Student: The target is a response regulator receiver domain-containing protein from Cyclobacteriaceae: MWQLKDNYKHMKVFLIDDQKITNVLNRKYLSMIREDLEIFDFDDPELAMAALETERPELIFLDLNMPIVSGWDILTFMRKRKIEIPVIILTSSNSLQDREKANLFHNVFSFQLKPLTKNGFNDLLQGYYLLDDSSTARKKTG

The starting binder is a nanobody: QVQLVESGGGLVQAGGSLRLSCAASGSSISIYNVGWYRQAPGKQRELVAAIFVGRPASYADSVKGRFTLSRDNAKNTVYLQMNSLKPEDTAVYYCNVFDGGDYWGQGTQVTVSS

A model of the two together, with the target as the first chain:
């Protein structure tokens, strides 16, 4: 019982969006839902990619439309490095082409329009917990 | 621009069954992640079942083994089969996509009498 809750205690989450104000708002909403989240903000996608290998987040919220290094470039980098961390795309793009392209990345489990409300973040976290809990390989890990 | 309409709710005795439907229009349901949620009076909306593209359905512990979520792409519809219903399953049930919108339909009322 105690260990099951500890598996999500101090869960590391990356927020990757070149707009600092977006990262501030999203961190606020996530913190209101779960005070124990360990949230890492990145407004520089190259710093985010470097941190993926050292911090090993459990969930990534990823903007697609960033100058120079796009969210697609980060997804491609992750695929080449076999980094299979779950990704929620959080973007201003409502294109069906982008949704279909996102579904080709096996570690993307959701495509969301920003801005996301607090309730929107709560729904996504519940969805992540359901998906993660139903895996037969899922263990109580810390 | 997918639009979803819930139906199939009603009054049922404990131990009974209902099948809820989530009919999609405006786009194919096959490219969306879909969740069934419920909200009882005075409580927060909770996700009870979800089906993600390319993955099997997942369920909250409170409904696991009793509820079955399925997708029928030919009818552009997602179903929630609810068996062995309990009074605590009483709620308004909603379907929605995990696609960045905060739009919710009117839902469909499920009432389980003891």
């Amino acid at each position: 019982m105690w260990q099951l809750k500890d598996n999500y205690k101090h869960m590391k989450v990356f927020l990757i969006d070149d707009q600092k104000i977006t990262n501030v708002l999203n961190r606020k909403y996530l913190s209101m839902i779960r005070e124990d989240l360990e949230i890492f903000d990145f407004d520089d996608p190259e710093l985010a990619m470097a941190a993926l290998e050292t911090e090993r987040p459990e969930l990534i919220f990823l903007d697609l439309n960033m100058p120079i290094v796009s969210g697609w470039d980060i997804l491609t980098f992750m695929r080449k490095r076999k980094i299979e961390i779950p990704v929620i795309i959080l973007t201003s793009s409502n294109s069906l082409q982008d949704r279909e392209k996102a579904n080709l990345f096996h570690n993307v489990f959701s495509f969301q329009l920003k801005p996301l409300t607090k309730n929107g973040f709560n729904d996504l976290l519940q969805g992540y917990y359901l998906l993660d809990d139903s895996s037969t390989a899922r263990k109580k890990t810390g | 621009q997918v639009q979803l309409v819930e139906s199939g709710g009603g009054l049922v005795q404990a131990g009974g069954s209902l099948r809820l439907s989530c009919a999609a229009s405006g786009s194919s349901i096959s490219i969306y992640n879909v969740g069934w949620y419920r909200q009882a009076p005075g409580k927060q909306r909770e996700l009870v079942a979800a089906i993600f593209v390319g993955r099997p359905a997942s369920y909250a512990d409170s409904v696991k083994g009793r509820f079955t979520l399925s997708r029928d792409n030919a009818k552009n519809t997602v179903y929630l089969q609810m068996n062995s219903l309990k009074p605590e399953d009483t709620a308004v049930y909603y379907c929605n996509v995990f696609d960045g919108g905060d739009y919710w339909g009117q839902g469909t009322q499920v009432t389980v009498s003891s």

Tutor: Every structure and effect discussed here comes from computational prediction rather than measurement.

Student: Numbering sequentially along each chain, how would the binder mutation F52->L change the interaction with the target?

Tutor: It is predicted to weaken it greatly. F52, in CDR2, rests against target F109 and G127, and with leucine the binder has no reliable placement. Leucine is also hydrophobic, so the ring's size or flat shape probably matters. The starting design remains the baseline.

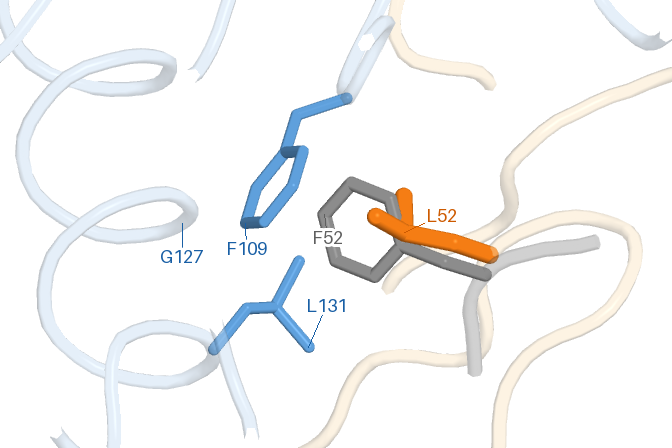
F52->L is shown near target F109, G127 and L131, with the old side chain gray, the new one orange and target residues blue. Each close-up shows one of several predicted models, with close polar atoms joined by dashes; some don't hold up in repeat predictions, and the text doesn't count them.

Student: Should I expect S58->V, Y59->R, D99->W and G101->A to boost binding?

Tutor: No, expect a steep decline. In CDR2, S58 touches target L130 and Y59 grazes it. In CDR3, D99 forms a salt bridge with target R99, while G101 has no stable partner. Trading that charge pair for a bulky ring may hurt, but no dependable pose emerges and no mutation is isolated.

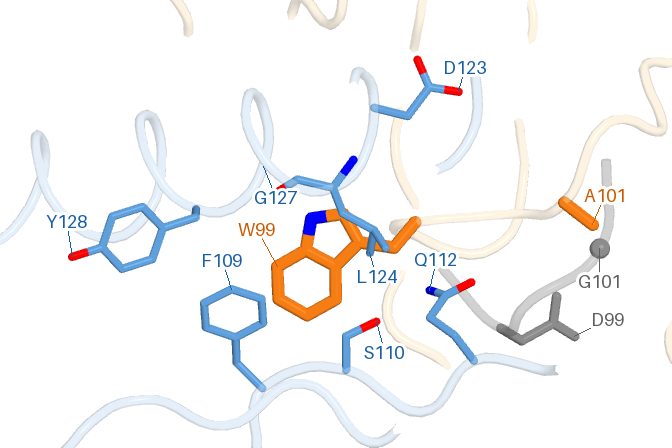
D99->W and G101->A are overlaid on the baseline pose near target F109, Q112 and D123.

Student: Is S58->L bad news for binding?

Tutor: No, it's predicted to be good news. Serine reaches only target L130, whereas leucine also meets L131 and S134, plausibly covering more of that helix's nonpolar surface. Binder Y37 and R45 gain hydrogen bonds to target D123 and Q126, respectively, and binder W104 settles against D123. This variant becomes the baseline.

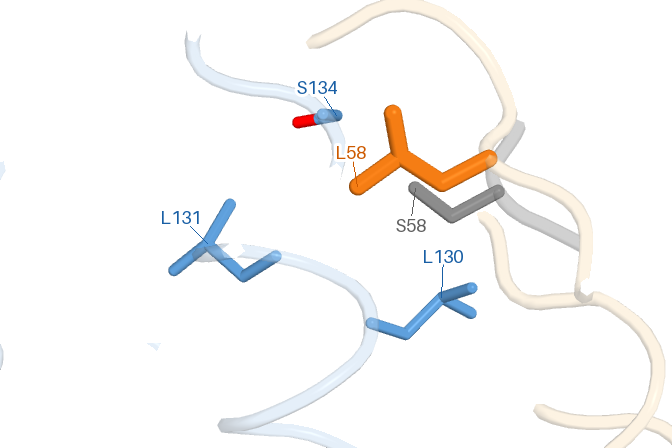
S58->L appears beside target L130, L131 and S134.

Student: What would Y32->E, L58->Y and G100->N do to the interaction?

Tutor: They would weaken it sharply, according to the prediction. In the baseline, CDR1's Y32 lies against target R99, L58 covers the patch around target L130, and G100 brushes target Q112. The variant cannot be placed with confidence. Losing the ring at 32 or crowding position 58 could contribute.

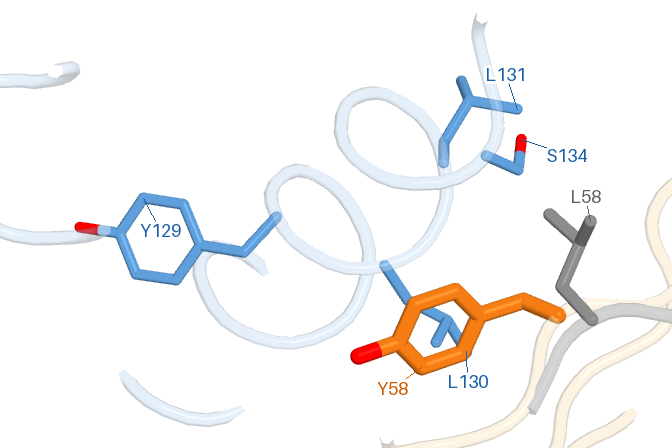
L58->Y is superimposed on the baseline pose beside target L130, L131 and S134.

Student: Should I expect stronger binding from V53->I, R55->K, L58->G and D102->G?

Tutor: Yes, a boost is predicted. Yet the mutated residues all give something up: position 53 leaves target N103, 102 leaves target T117, and 58 now only skims the helix. K55 still touches target L131 but lacks arginine's hydrogen bond to the target's H106 backbone. The hydrogen bonds gained by binder Y37 and R45 also disappear.

In exchange, binder F52 packs against target L130 and L131, and the backbone of binder P56 bonds to target S134. CDR2 may sit better as a whole, though no single mutation can take the credit. All four carry forward into the baseline.

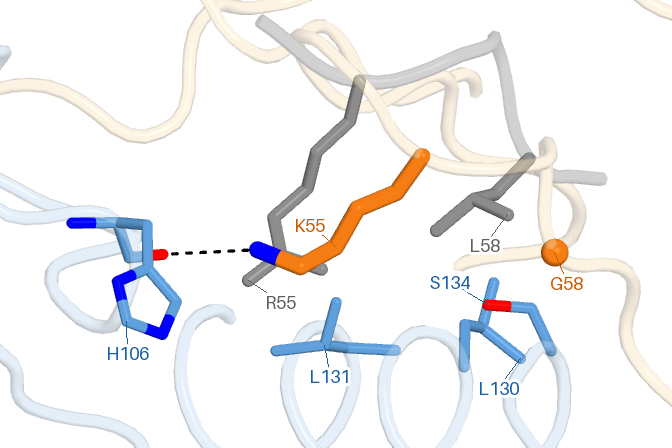
L58->G and R55->K are drawn with target H106, L130, L131 and S134.

Student: Is putting leucine back, G58->L, bad for binding?

Tutor: No, it's predicted to be neither good nor bad. Leucine recovers its packing with target L130, L131 and S134, and the backbones of binder I31 and R45 bond to target N103 and Q126. However, binder F52 leaves L130, P56 loses its bond to S134, and K64 loses a salt bridge to target D133. The changes seem to cancel, and the baseline keeps glycine.

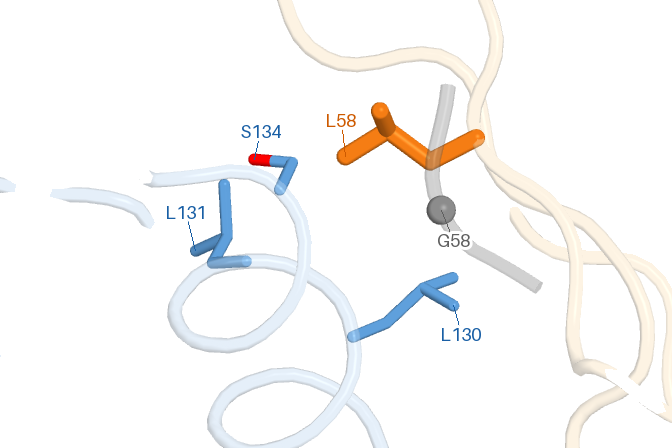
G58->L is shown with target L130, L131 and S134.

Student: How would Y32->L change the interaction?

Tutor: It would greatly weaken the modelled interaction. Tyrosine only grazes target R99 and leucine has no lasting contact, so the local change explains little. Elsewhere, binder F98 gains contact with target L124, but F52, K55 and P56 lose their respective contacts with target L130, L131 and S134. Perhaps tyrosine helps position the loops.

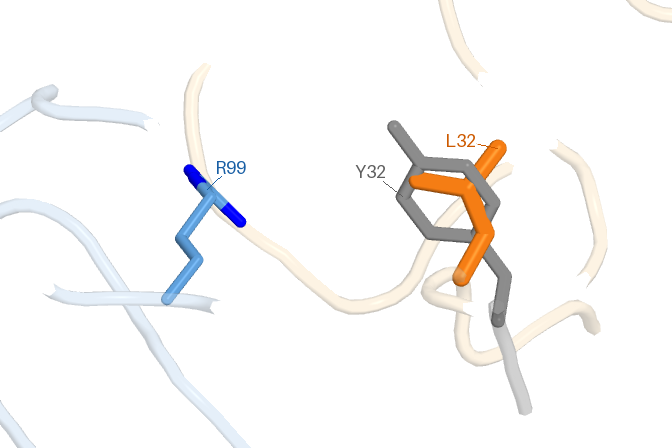
Y32->L appears alongside target R99.

Student: Should I expect a boost from P56->F, G58->I and F98->H?

Tutor: No, expect a decline. The binder adopts a different pose. Position 56 trades its backbone bond to target S134 for packing with target F109, G127 and L131, while 58 moves to target D123 and Q126. F98 touches target G127 and bonds through its backbone to target S110 and Q112; histidine retains only the Q112 bond and adds one to D123. These new contacts apparently don't repay the rearrangement.

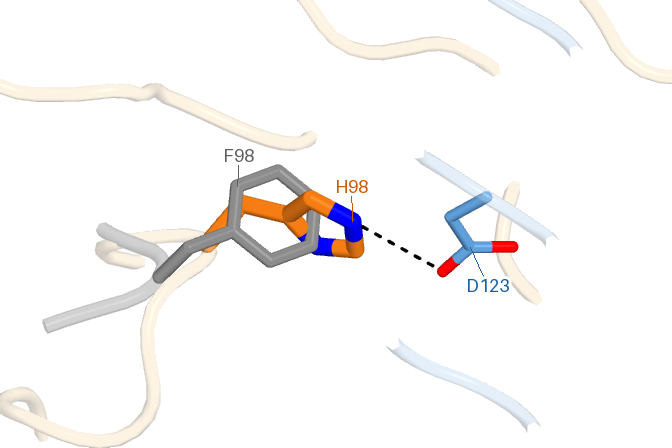
F98->H is shown near target D123, with the baseline binder laid onto the new pose.

Student: Are Y59->W, F98->S and D99->S bad news?

Tutor: Yes, very bad news for predicted binding. Y59 has only glancing contacts, but F98 and D99 hold CDR3 against a target strand, with D99 bonding to the target's F111 backbone and pairing with its R99. Serines supply neither ring nor charge, which may be why no convincing complex emerges.

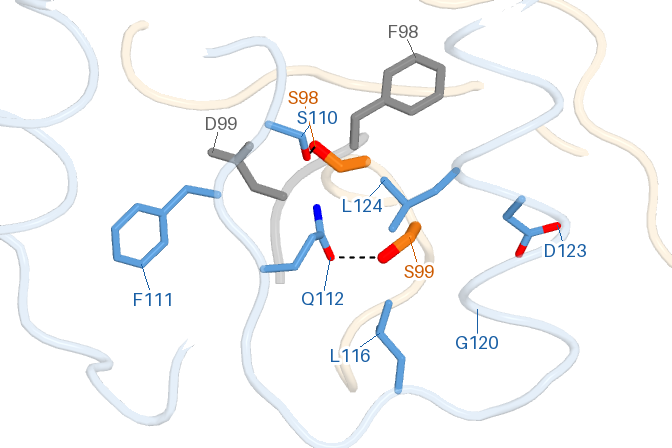
F98->S and D99->S are drawn near target S110, F111, Q112 and L124.

Student: How would I31->D, K55->R, D99->N and G100->F affect the interaction?

Tutor: They are expected to weaken it severely. Neutral N99 keeps a backbone link to target F111 but loses the salt bridge to target R99. F100 leans on that arginine, giving up glycine's backbone pairing with F111. Position 31 loses its faint touch on target N103, and R55 adds a hydrogen bond to target S135. The CDR3 losses are plausible causes, though unproven.

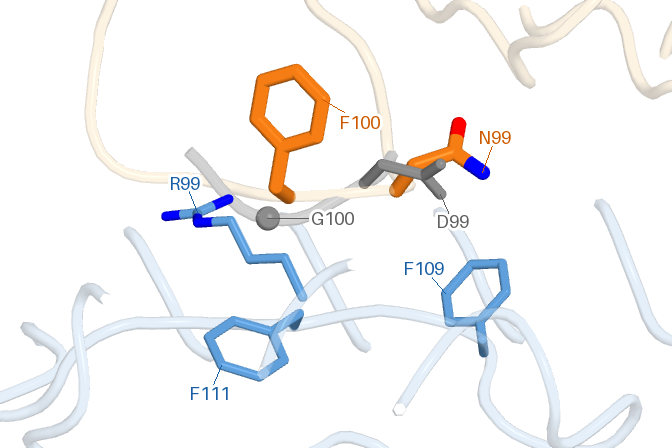
D99->N and G100->F appear with target R99, F109 and F111, with the baseline binder overlaid on the new pose.

Student: Should I expect F52->W, K55->R, Y59->L and D99->E to help binding?

Tutor: No, expect a large drop. W52 shifts from target L130 toward F109 and G127, R55 regains the target's H106 backbone, and position 59 stays peripheral. E99 keeps the negative charge but loses both the salt bridge to target R99 and the bond to target F111, so side-chain length may matter. Binder P56 and G100 also lose their backbone bonds, and R45 loses its salt bridge to target D123.

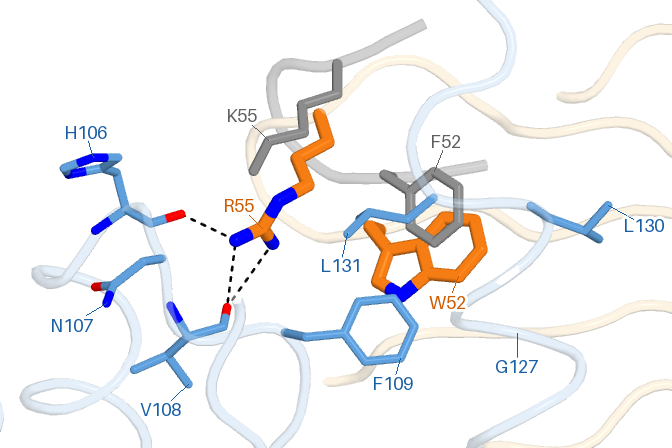
F52->W and K55->R are shown among target H106, F109, G127, L130 and L131.

Student: Does N33->L spell trouble for binding?

Tutor: Yes, the prediction is far worse. N33, in CDR1, hydrogen-bonds to the backbone of target F109. Leucine is similar in size, but its side chain cannot make that bond, and the variant finds no trustworthy pose. That suggests this spot needs a polar partner.

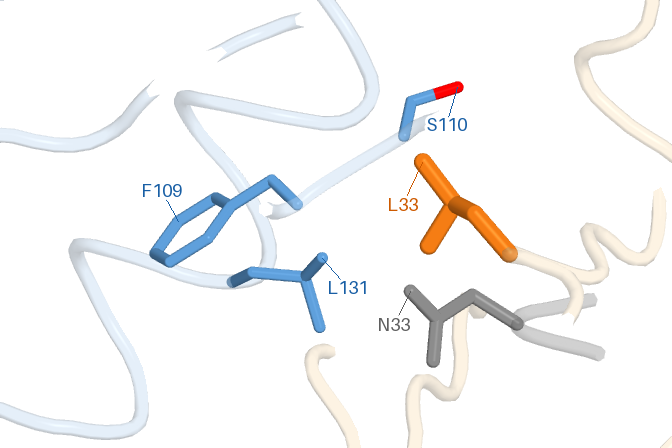
N33->L is drawn beside target F109, S110 and L131.

Student: What would I31->D, G100->S and G102->S do to the interaction?

Tutor: They are predicted to strengthen it. S100 preserves the backbone pairing with target F111 and adds packing and hydrogen bonds with target Q112 and L113, the latter bond going to its backbone. Binder D99 also packs against F111. Position 31 still just brushes target N103, and 102 has no steady partner. A small hydroxyl side chain fitting along the strand is the likeliest explanation, although it isn't tested alone. All three mutations join the baseline.

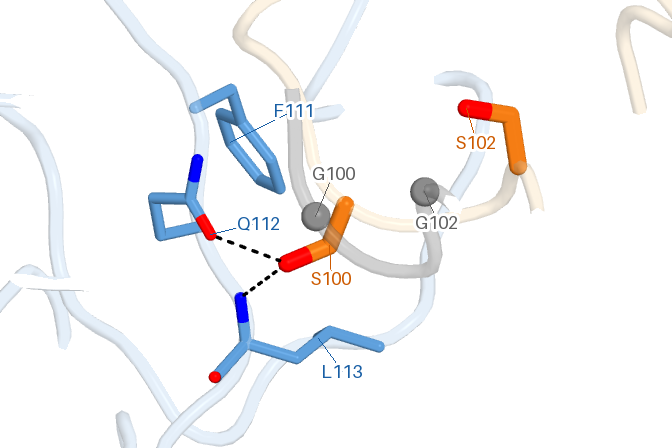
G100->S and G102->S appear with target F111, Q112 and L113.

Student: Should I expect F98->R to boost binding?

Tutor: No, expect a major decline. F98 nestles against target F109 and G127 while its backbone bonds to target S110 and Q112. With arginine, the binder's placement becomes uncertain. A flexible, charged side chain probably suits this largely nonpolar spot poorly.

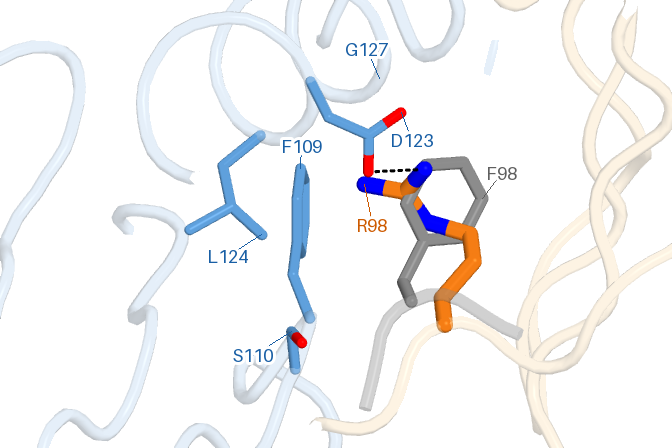
F98->R is shown amid target F109, S110, D123, L124 and G127.

Student: Are D31->E, P56->F and F98->I bad news for binding?

Tutor: Yes, computed binding is much poorer. D31 is marginal to the interface, but P56's backbone bonds to target S134 and F98's ring meets target F109. Losing proline's rigidity or swapping that flat ring for a branched chain could disturb the fit. Without a reliable pose, the cause stays open.

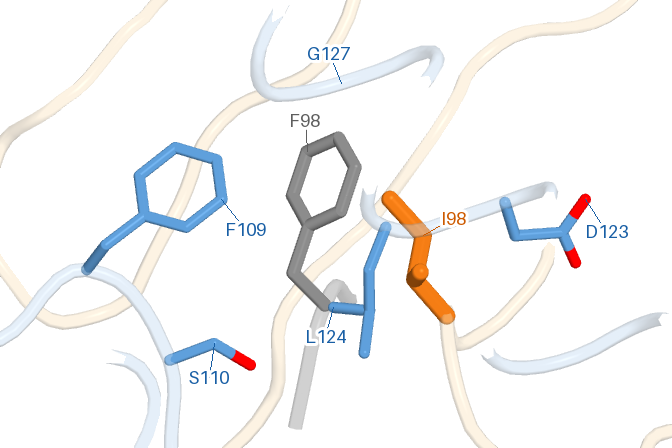
F98->I is drawn with target F109, L124 and G127.

Student: How would N33->D, F52->L and A57->V change the interaction?

Tutor: They would weaken it greatly in the prediction. Aspartate lacks the amide donor that N33 can offer the target's F109 backbone. Leucine removes the ring lying against target F109, L130 and L131, and valine adds bulk where A57 skims target S134. No clear pose results, echoing the single mutations at 33 and 52.

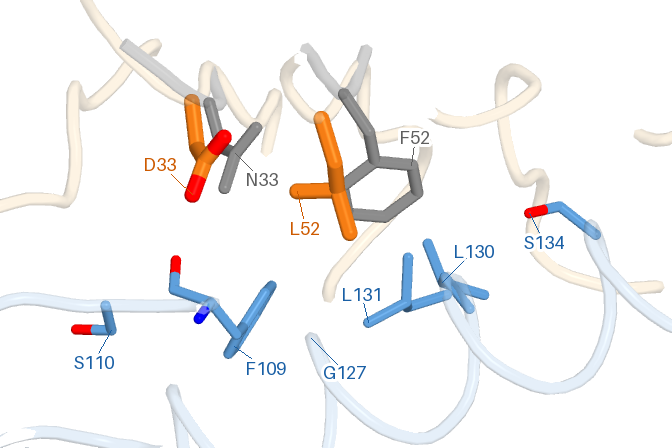
F52->L and N33->D are laid onto the baseline pose near target F109, L130 and L131.

Student: Which design comes out best overall?

Tutor: The one carrying I31->D, V53->I, R55->K, S58->G, G100->S and D102->S relative to the start. Its predicted binding is far better than the starting design's, with moderate confidence in the modelled interface.

Its sequence is: QVQLVESGGGLVQAGGSLRLSCAASGSSISDYNVGWYRQAPGKQRELVAAIFIGKPAGYADSVKGRFTLSRDNAKNTVYLQMNSLKPEDTAVYYCNVFDSGSYWGQGTQVTVSS

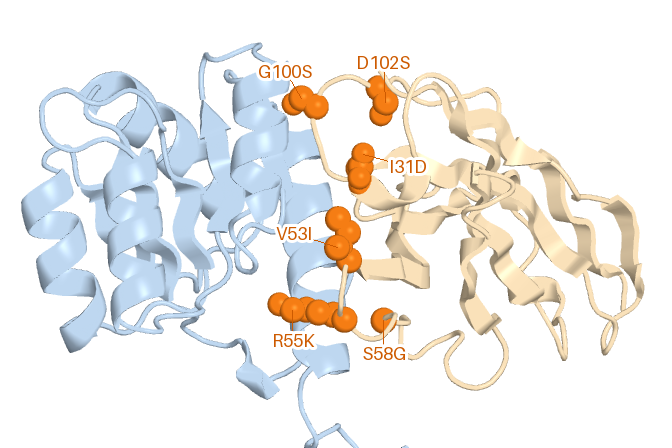
The whole final complex shows the target in pale blue and the binder in pale orange, with side chains that differ from the start as orange spheres.

Student: What does this target want from a binder?

Tutor: The predictions favor phenylalanines at binder positions 52 and 98, covering target F109 and the helix bearing G127, L130 and L131. Around them, they favor short polar side chains: N33 for the target's F109 backbone, D99 for its R99 and F111, and S100 for its strand from F111 to L113. The framework contributes too, with L47 against target Q126 and L130, and R45, D61 and K64 pairing with target D123, K5 and D133.

They also favor keeping Y32 despite its faint contact, while glycine and leucine fare similarly at 58. They argue against leucine at 32, 33 or 52 and arginine at 98. Replacing P56 or D99 looks risky as well, although that evidence comes only from combined mutations.